Researcher: The target is a repressor protein from the Terrabacteria group, possibly a single domain of it: MAKSSTNVNFKLQSLRKEKNMSYESVAKEVGICKAYYWQIENGNRRLYYDLALKIANVFKLKPDELFYEYYK

The starting binder is an antibody Fv: VH: QVQLVQSGAEVKKPGASVKVSCKAFGYTFTSYDIHWVRQAPGQGLEWVGWIYPLDGETNYAQKFQGRVTMTRDTSISTAYMELSRLRSDDTAVYYCARWTPATDGFDIWGQGTMVTVSS VL: DIQMTQSPSSVSASVGDRVTIACRASESVHMHLNWYQQRPGKAPQLLIYAADDLESGVPSRFSGSGSGTDFTLTINSLQPEDFATYYCQQSYSEYLTFGGGTKLEIK

Here is the predicted structure of the unmutated complex.
């Protein structure tokens, strides 16, 4: 896999921290394990479209408002 | 219920190929990766690779590059693993397993398919 | 590839004992470590994921700990059904790898 694993999705991280949420609490809200959510925030795993919808909904955003710039 | 059902045991000669099937029941087949893991008699588990049934994307362990091909037929919810140029050390039970982001692990396994390679 | 080293390779224990199995990764896998149990003649079953989370239906006598490179599976108060082989598996890399296994036998 490309070395995007060193690129934190800082927008997602900031949104999570502003709501005082842990990796685990976001993961629980969207139905995944904390390890998988960690990978989404650090860019090491496939972002399934339904998962993108669920994560964006936690922060009251559309998926492209949160993910487009990171994955384009 | 959710289950994976694999094709029956195979006996092959060195140099042949084998194709093992894995049919999914009880969940949306295209939603999650199918992984293949093998186990030689009396030995540990060895990851072979995965297929994403929605688009057919694959990833193979480096050891199997050039010898393994993973495919699927979404119309019958079935994944396949084909291993070519068989040799005696390919003798193993071959498992398919469902991966899910809920655990980032293999929560459902097929029953295994014994492939025996002997002259 | 990230190599996973389990120790010990086998252990003999009695019902009621506490058993600890170690797994070491050749480089950090953060929390991306799963444990599987395999009873003789059966497919493996997921026990623990994300280093320390129990899969549904797994008895609370099983626990996982660790992060980075060093991980431990602990079985408190061993039961007859726990005699099996245990495998760790990292899910951090694009190339998944298993430990060599730890066979737990009755003493």
């Amino acid at each position: 896999m490309a070395k995007s694993s060193t690129n934190v999705n800082f927008k997602l991280q900031s949104l999570r921290k502003e709501k005082n949420m842990s990796y685990e609490s976001v993961a629980k809200e969207v139905g995944i394990c904390k390890a998988y959510y960690w990978q989404i925030e650090n860019g090491n795993r496939r972002l399934y479209y339904d998962l993108a919808l669920k994560i964006a909904n936690v922060f009251k955003l559309k998926p492209d408002e949160l993910f487009y710039e990171y994955y384009k | 219920q959710v289950q994976l059902v694999q094709s029956g045991a195979e006996v092959k000669k060195p140099g042949a190929s084998v194709k093992v099937s894995c049919k999914a029941f009880g969940y949306t087949f295209t939603s999650y990766d199918i992984h293949w893991v093998r186990q030689a008699p009396g030995q540990g588990l060895e990851w072979v690779g995965w297929i994403y049934p929605l688009d057919g994307e694959t990833n193979y362990a480096q050891k199997f590059q050039g010898r393994v091909t993973m495919t699927r037929d979404t119309s019958i919810s079935t994944a396949y693993m084909e291993l070519s140029r068989l040799r005696s050390d390919d003798t193993a039970v071959y498992y398919c397993a469902r991966w899910t982001p809920a655990t980032d692990g293999f929560d459902i396994w097929g029953q295994g398919t014994m492939v025996t390679v002997s002259s | 590839d990230i190599q996973m080293t389990q120790s010990p390779s086998s252990v003999s224990a009695s019902v009621g004992d506490r058993v600890t199995i170690a797994c070491r990764a050749s480089e950090s896998v953060h929390m991306h470590l799963n444990w599987y149990q395999q009873r003789p003649g059966k497919a493996p079953q997921l026990l623990i994921y994300a280093a320390d989370d129990l899969e549904s239906g797994v008895p609370s006598r099983f626990s996982g700990s660790g992060s980075g490179t060093d991980f431990t599976l602990t079985i408190n108060s061993l039961q007859p059904e726990d005699f099996a082989t245990y495998y760790c598996q990292q899910s951090y890399s694009e190339y998944l790898t298993f430990g060599g296994g730890t066979k737990l036998e009755i003493k």

Where do they meet?

Modeller: The site spans helices and loops, mainly from target Ile32 to Tyr48. VH faces Ile32, Cys33, Tyr36, Arg45, Arg46 and Tyr48, while VL mostly covers Cys33, Lys34, Ala35, Trp38 and Gln39. I mark binder residues VH or VL and number them sequentially along each chain; unmarked residues belong to the target. All the structures and outcomes here come from computation, with no measured affinities behind them.

Researcher: The first trial is VL His32Ser. This CDR-L1 histidine rests against target Ala35, Trp38 and Gln39. Is the substitution predicted to strengthen or weaken binding?

Modeller: It is predicted to strengthen it, and the variant becomes the current lead. Serine trades the ring's packing for a hydrogen bond to Gln39, and VL Tyr92 gains packing and a backbone hydrogen bond with Asn44. The small hydroxyl side chain probably suits this polar spot, although VH Asp33 loses its salt bridge to Arg46 and VH Trp99 loses touch with Tyr48.

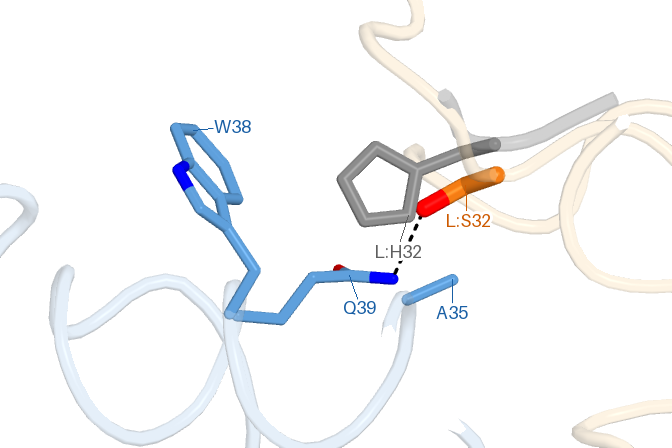
VL His32Ser, with the old side chain in gray, the new one in orange, and target Ala35, Trp38 and Gln39 in blue. Here and below, any dashes link polar atoms that lie close in one sampled model; the discussion ignores those that don't recur across predictions.

Researcher: In CDR-L3, VL Tyr92 lies against Trp38 as well as Asn44. What does VL Tyr92Gly do to affinity?

Modeller: It leaves predicted affinity about the same, so the tyrosine stays. Glycine gives up those contacts and only grazes Gln39, and VL Met31 parts from Trp38. This patch apparently contributes little on balance.

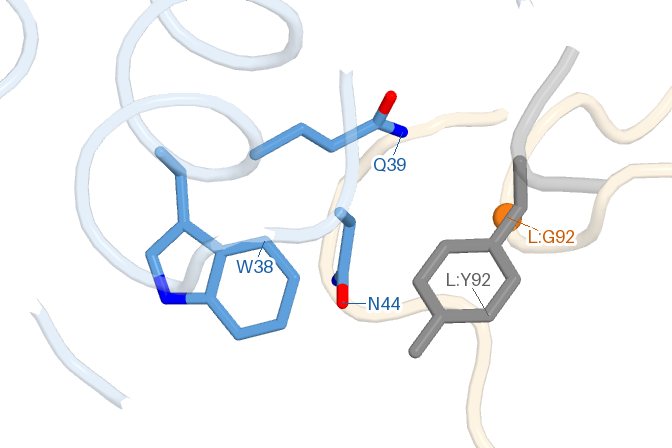
VL Tyr92Gly beside target Trp38, Gln39 and Asn44.

Researcher: VH Asp104, in CDR-H3, touches Tyr36 and forms a salt bridge with Arg45. Would VH Asp104Thr hurt the binder's grip?

Modeller: Yes, it is predicted to weaken binding. Threonine fits against Cys33 and Tyr36 but has no charge to offer Arg45. The hydrogen bonds from VL Ser32 to Gln39 and VL Tyr92 to Asn44 also go, though the latter's backbone picks up Gln39. The missing salt bridge is the likeliest cause.

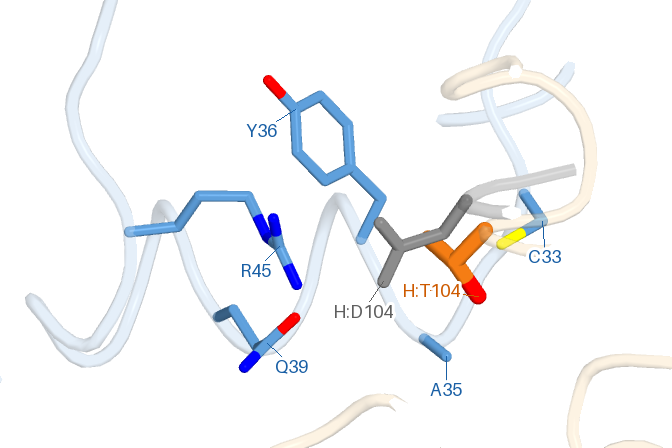
VH Asp104Thr among target Cys33, Ala35, Tyr36, Gln39 and Arg45.

Researcher: VL Asp53, in CDR-L2, makes a salt bridge with Lys34. Can I use VL Asp53Leu without losing binding?

Modeller: No, binding is expected to drop. Leucine still reaches Lys34, but nonpolar contact seems a poor replacement for attraction to the lysine's positive charge.

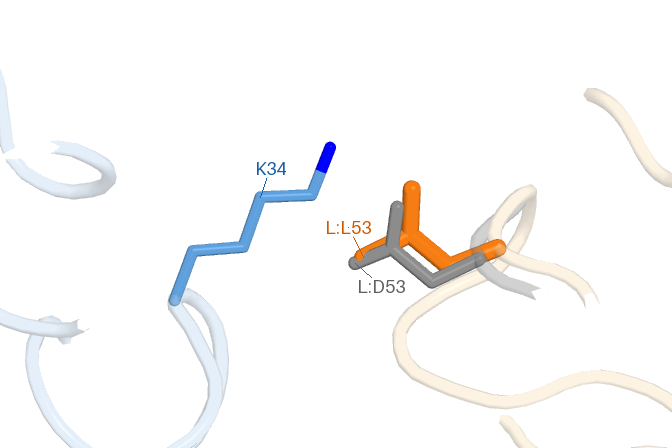
VL Asp53Leu next to target Lys34.

Researcher: In the current lead, VH Asp55 of CDR-H2 has a salt bridge to Arg46. Would you class VH Asp55Thr as affinity-enhancing, affinity-reducing or neutral?

Modeller: Neutral in the predictions, and it is not carried forward. Threonine has no lasting contact with the target, but VH Asp33 regains its bridge to Arg46, VH Trp50 settles against that arginine, and VH Trp99 returns to Tyr48. These neighbours may make up for the loss.

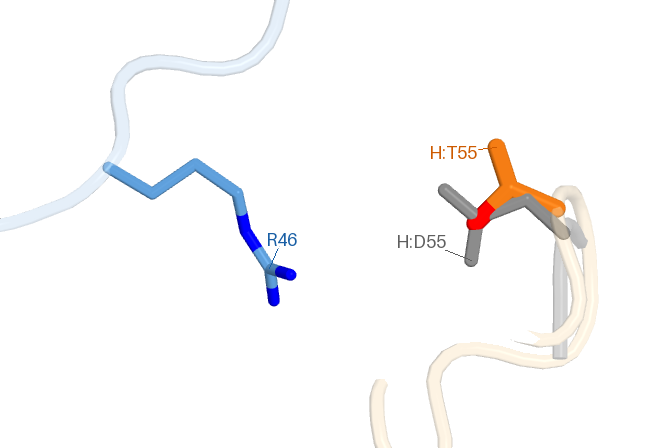
VH Asp55Thr with target Arg46.

Researcher: VL Ser91, in CDR-L3, has backbone hydrogen bonds with Gln39 and Arg45. True or false: compared with the current lead, VL Ser91Gly changes binding very little.

Modeller: True, as modelled, so the current lead stands. Glycine keeps the bond to Arg45 and loses the one to Gln39, while VL Ala50 gains a backbone hydrogen bond with Lys34. The serine side chain appears dispensable.

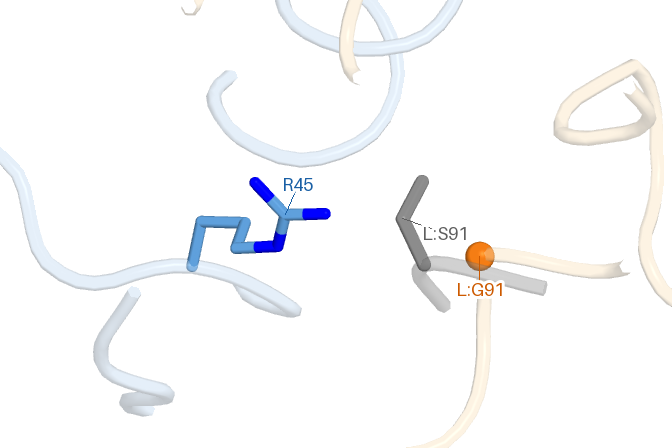
VL Ser91Gly near target Arg45.

Researcher: VL Tyr49 is a framework residue that leans on Cys33. Is VL Tyr49Arg predicted to strengthen or weaken binding?

Modeller: It is predicted to weaken it. Arginine makes only glancing contact with Cys33, though VH Asp104 now touches that cysteine. A flexible, charged side chain probably covers this fairly nonpolar spot less well than a flat ring.

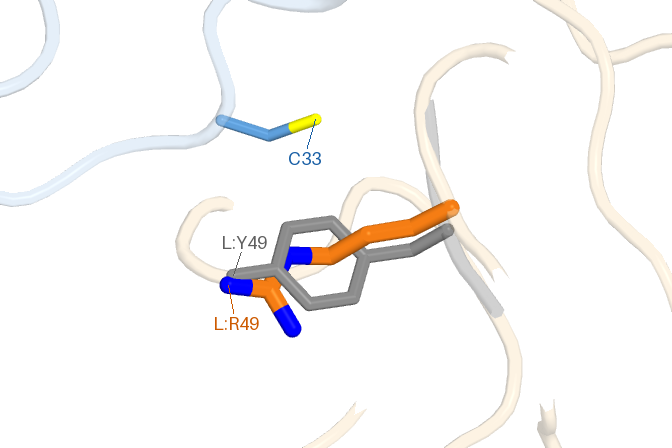
VL Tyr49Arg beside target Cys33.

Researcher: VL Val29, in CDR-L1, has no consistent contact with the target. What does VL Val29Ile do to affinity?

Modeller: It raises predicted affinity, and joins VL His32Ser in the current lead. Isoleucine does not engage the target either, and packing is lost between VH Asp104 and Tyr36 and between VL Met31 and Trp38. The contacts do not explain the gain; an effect on the loop's shape is only a guess.

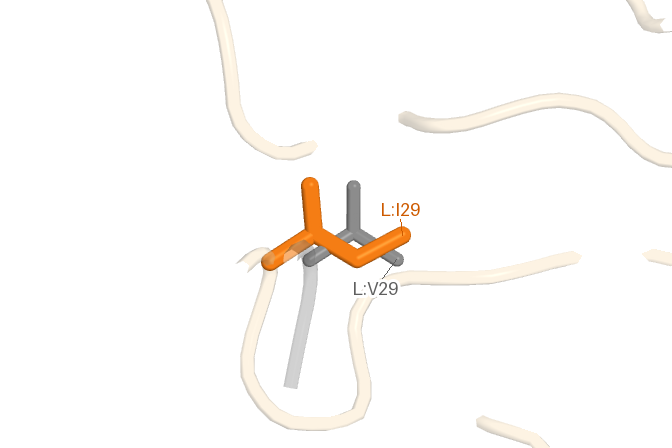
VL Val29Ile, with no target residue near enough to show.

Researcher: VH Asp104 still pairs with Arg45. Would VH Asp104Ala loosen the binder's hold?

Modeller: Yes, computed binding is weaker. Alanine merely brushes Cys33, and the salt bridge is gone. VL Ser32 and VL Ser91 lose their hydrogen bonds with Gln39, and the backbone bond of VL Tyr92 again shifts from Asn44 to Gln39. Together with the threonine result, this suggests that the aspartate both holds Arg45 and supports the nearby polar network.

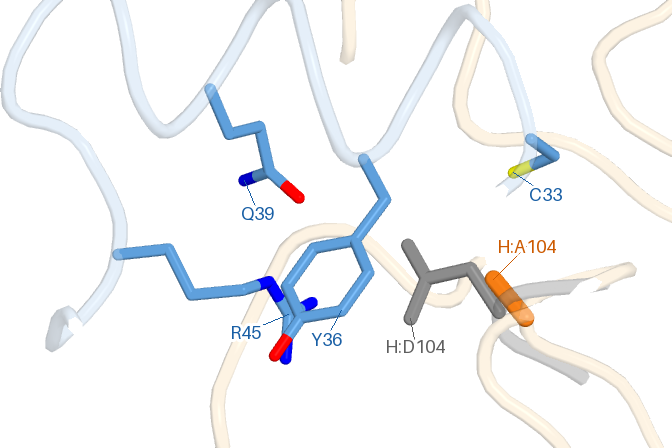
VH Asp104Ala among target Cys33, Tyr36, Gln39 and Arg45.

Researcher: VH Pro101, in CDR-H3, nestles against Ile32 and Tyr36, and its backbone hydrogen-bonds to that of Cys33. Can I use VH Pro101Ile without losing binding?

Modeller: No, predicted binding falls sharply. Isoleucine still contacts Ile32 and Tyr36, but the bond to Cys33 disappears, as does the one between VL Ser91 and Gln39. Proline's ring restricts the backbone and may hold the loop in a shape that fits here.

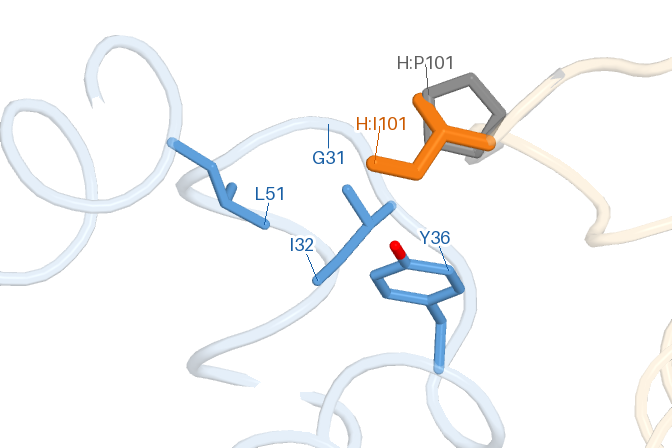
VH Pro101Ile with target Gly31, Ile32, Tyr36 and Leu51.

Researcher: VH Pro101Val replaces the same proline, at Ile32, Cys33 and Tyr36. Is it affinity-enhancing, affinity-reducing or neutral?

Modeller: Strongly affinity-reducing, by prediction. Valine keeps both the packing and the bond to Cys33, so the contacts do not account for the drop. Since both variants suffer, the common cause is more plausibly the loss of proline's rigidity or compact shape than a broken hydrogen bond.

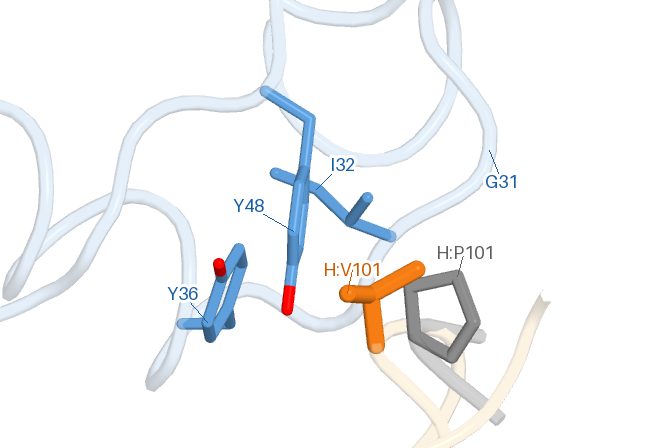
VH Pro101Val with target Gly31, Ile32, Tyr36 and Tyr48.

Researcher: VL Asp53 bridges to Lys34 but also sits near Glu24, another negative charge. True or false: VL Asp53Ile changes the current lead's binding very little.

Modeller: False; modelled binding deteriorates greatly. Isoleucine touches Lys34 without a charge pair, VL Ala50 loses contact with Cys33, and VL Met31 gains contact with Ala35. As with leucine, losing the salt bridge seems to outweigh any relief from repulsion. Isoleucine's branching close to the backbone might add to the cost.

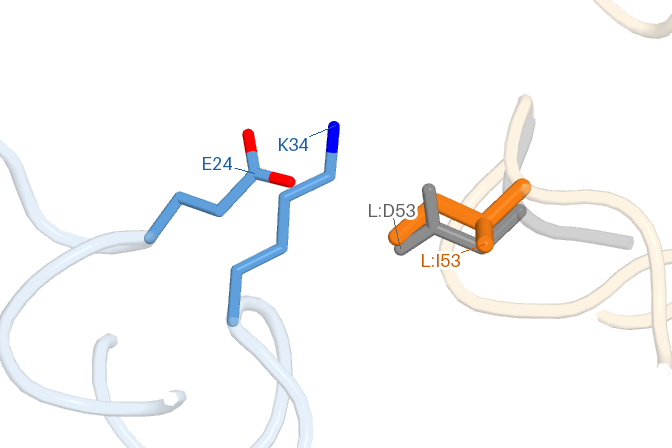
VL Asp53Ile near target Glu24 and Lys34.

Researcher: VL Ser91 still has its backbone hydrogen bonds with Gln39 and Arg45. Is VL Ser91Ala predicted to strengthen or weaken binding?

Modeller: It is predicted to strengthen it, and the current lead takes it on. Alanine keeps the bond to Gln39, loses the one to Arg45 and adds nothing new, so the contacts leave the gain unexplained. Since glycine is neutral here, a methyl group may fill the space better than either a polar side chain or none.

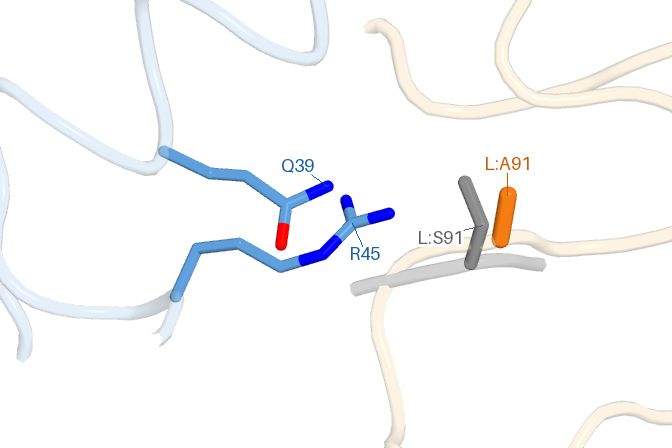
VL Ser91Ala beside target Gln39 and Arg45.

Researcher: VH Trp99, in CDR-H3, lies against Tyr36. What does VH Trp99Leu do to affinity?

Modeller: It reduces predicted affinity. Leucine makes no stable contact with the target, probably because it lacks the reach and breadth of the indole ring. VH Asp104 now touches Tyr36, and backbone hydrogen bonds link VL Ala50 to Lys34 and VL Ala91 to Arg45, but these apparently do not compensate.

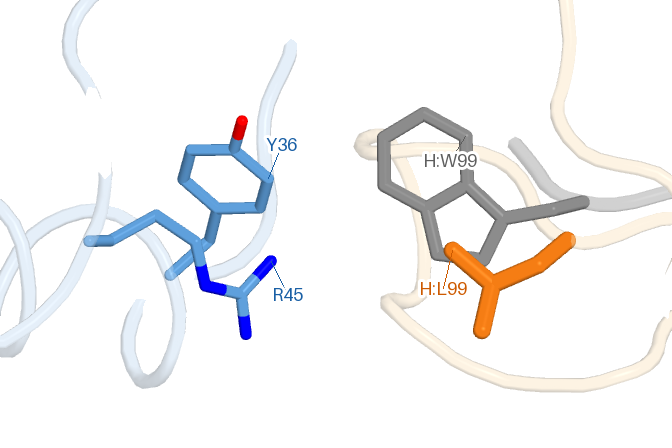
VH Trp99Leu with target Tyr36 and Arg45.

Researcher: VL Asp52, in CDR-L2, also forms a salt bridge with Lys34. Would VL Asp52Gln hurt the binder's grip?

Modeller: Yes, it is expected to weaken binding severely. Glutamine scarcely meets Lys34, and VL Ala50 comes away from Cys33, although VL Met31 picks up Ala35. This lysine seems to favor having both aspartates, and a neutral amide looks like an inadequate stand-in.

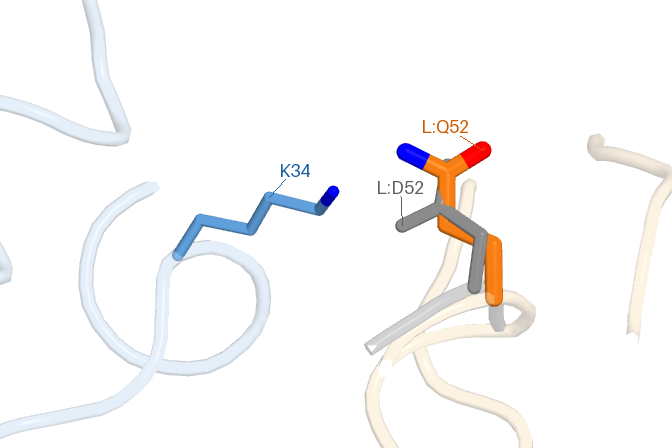
VL Asp52Gln next to target Lys34.

Researcher: The ring of VL Tyr49 still covers Cys33. Can I use VL Tyr49Asn without losing binding?

Modeller: No, a large drop is predicted. Asparagine hardly reaches Cys33, and VL Ala50 loses it too. VH Asp104 gains packing with Cys33 and Tyr36, and VL Met31 with Ala35, but as with arginine, the missing aromatic surface probably matters more.

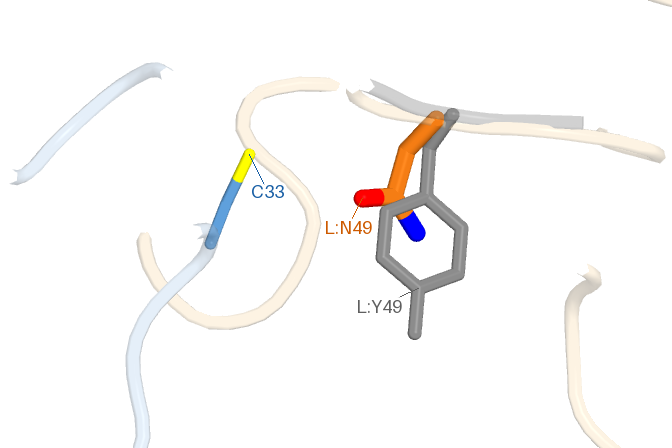
VL Tyr49Asn beside target Cys33.

Researcher: Which design comes out best overall?

Modeller: The one with VL Val29Ile + VL His32Ser + VL Ser91Ala. It is predicted to bind far better than the starting design, and its interface is modelled with confidence. Its sequence is: VH: QVQLVQSGAEVKKPGASVKVSCKAFGYTFTSYDIHWVRQAPGQGLEWVGWIYPLDGETNYAQKFQGRVTMTRDTSISTAYMELSRLRSDDTAVYYCARWTPATDGFDIWGQGTMVTVSS VL: DIQMTQSPSSVSASVGDRVTIACRASESIHMSLNWYQQRPGKAPQLLIYAADDLESGVPSRFSGSGSGTDFTLTINSLQPEDFATYYCQQAYSEYLTFGGGTKLEIK

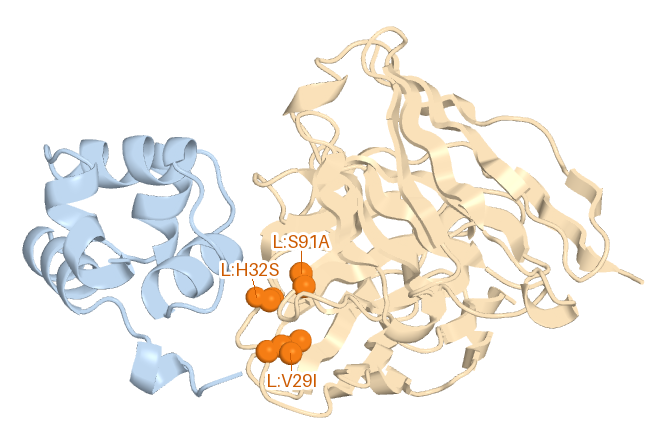
The whole final complex, with the target in pale blue, the binder in pale orange, and the side chains that differ from the start as orange spheres.

Researcher: What does this target want from a binder?

Modeller: The predictions favor acidic side chains facing its positive charges: VL Asp52 and VL Asp53 at Lys34, and VH Asp104 at Arg45. They also favor rings around Ile32, Cys33 and Tyr36, supplied by the rigid VH Pro101 and the aromatic VH Trp99 and VL Tyr49. Near Gln39 they prefer small residues, VL Ser32 for its hydrogen bond and VL Ala91 over serine or glycine. Away from direct contact, they prefer VL Ile29 to valine, for unclear reasons.

VH Asp55 and VL Tyr92 each tolerate the substitution tried, so a visible contact is not always an essential one. What the predictions argue against is removing the charges that meet Lys34 and Arg45, swapping the CDR-H3 proline for a branched side chain, or giving up the aromatic cover on Cys33 and Tyr36.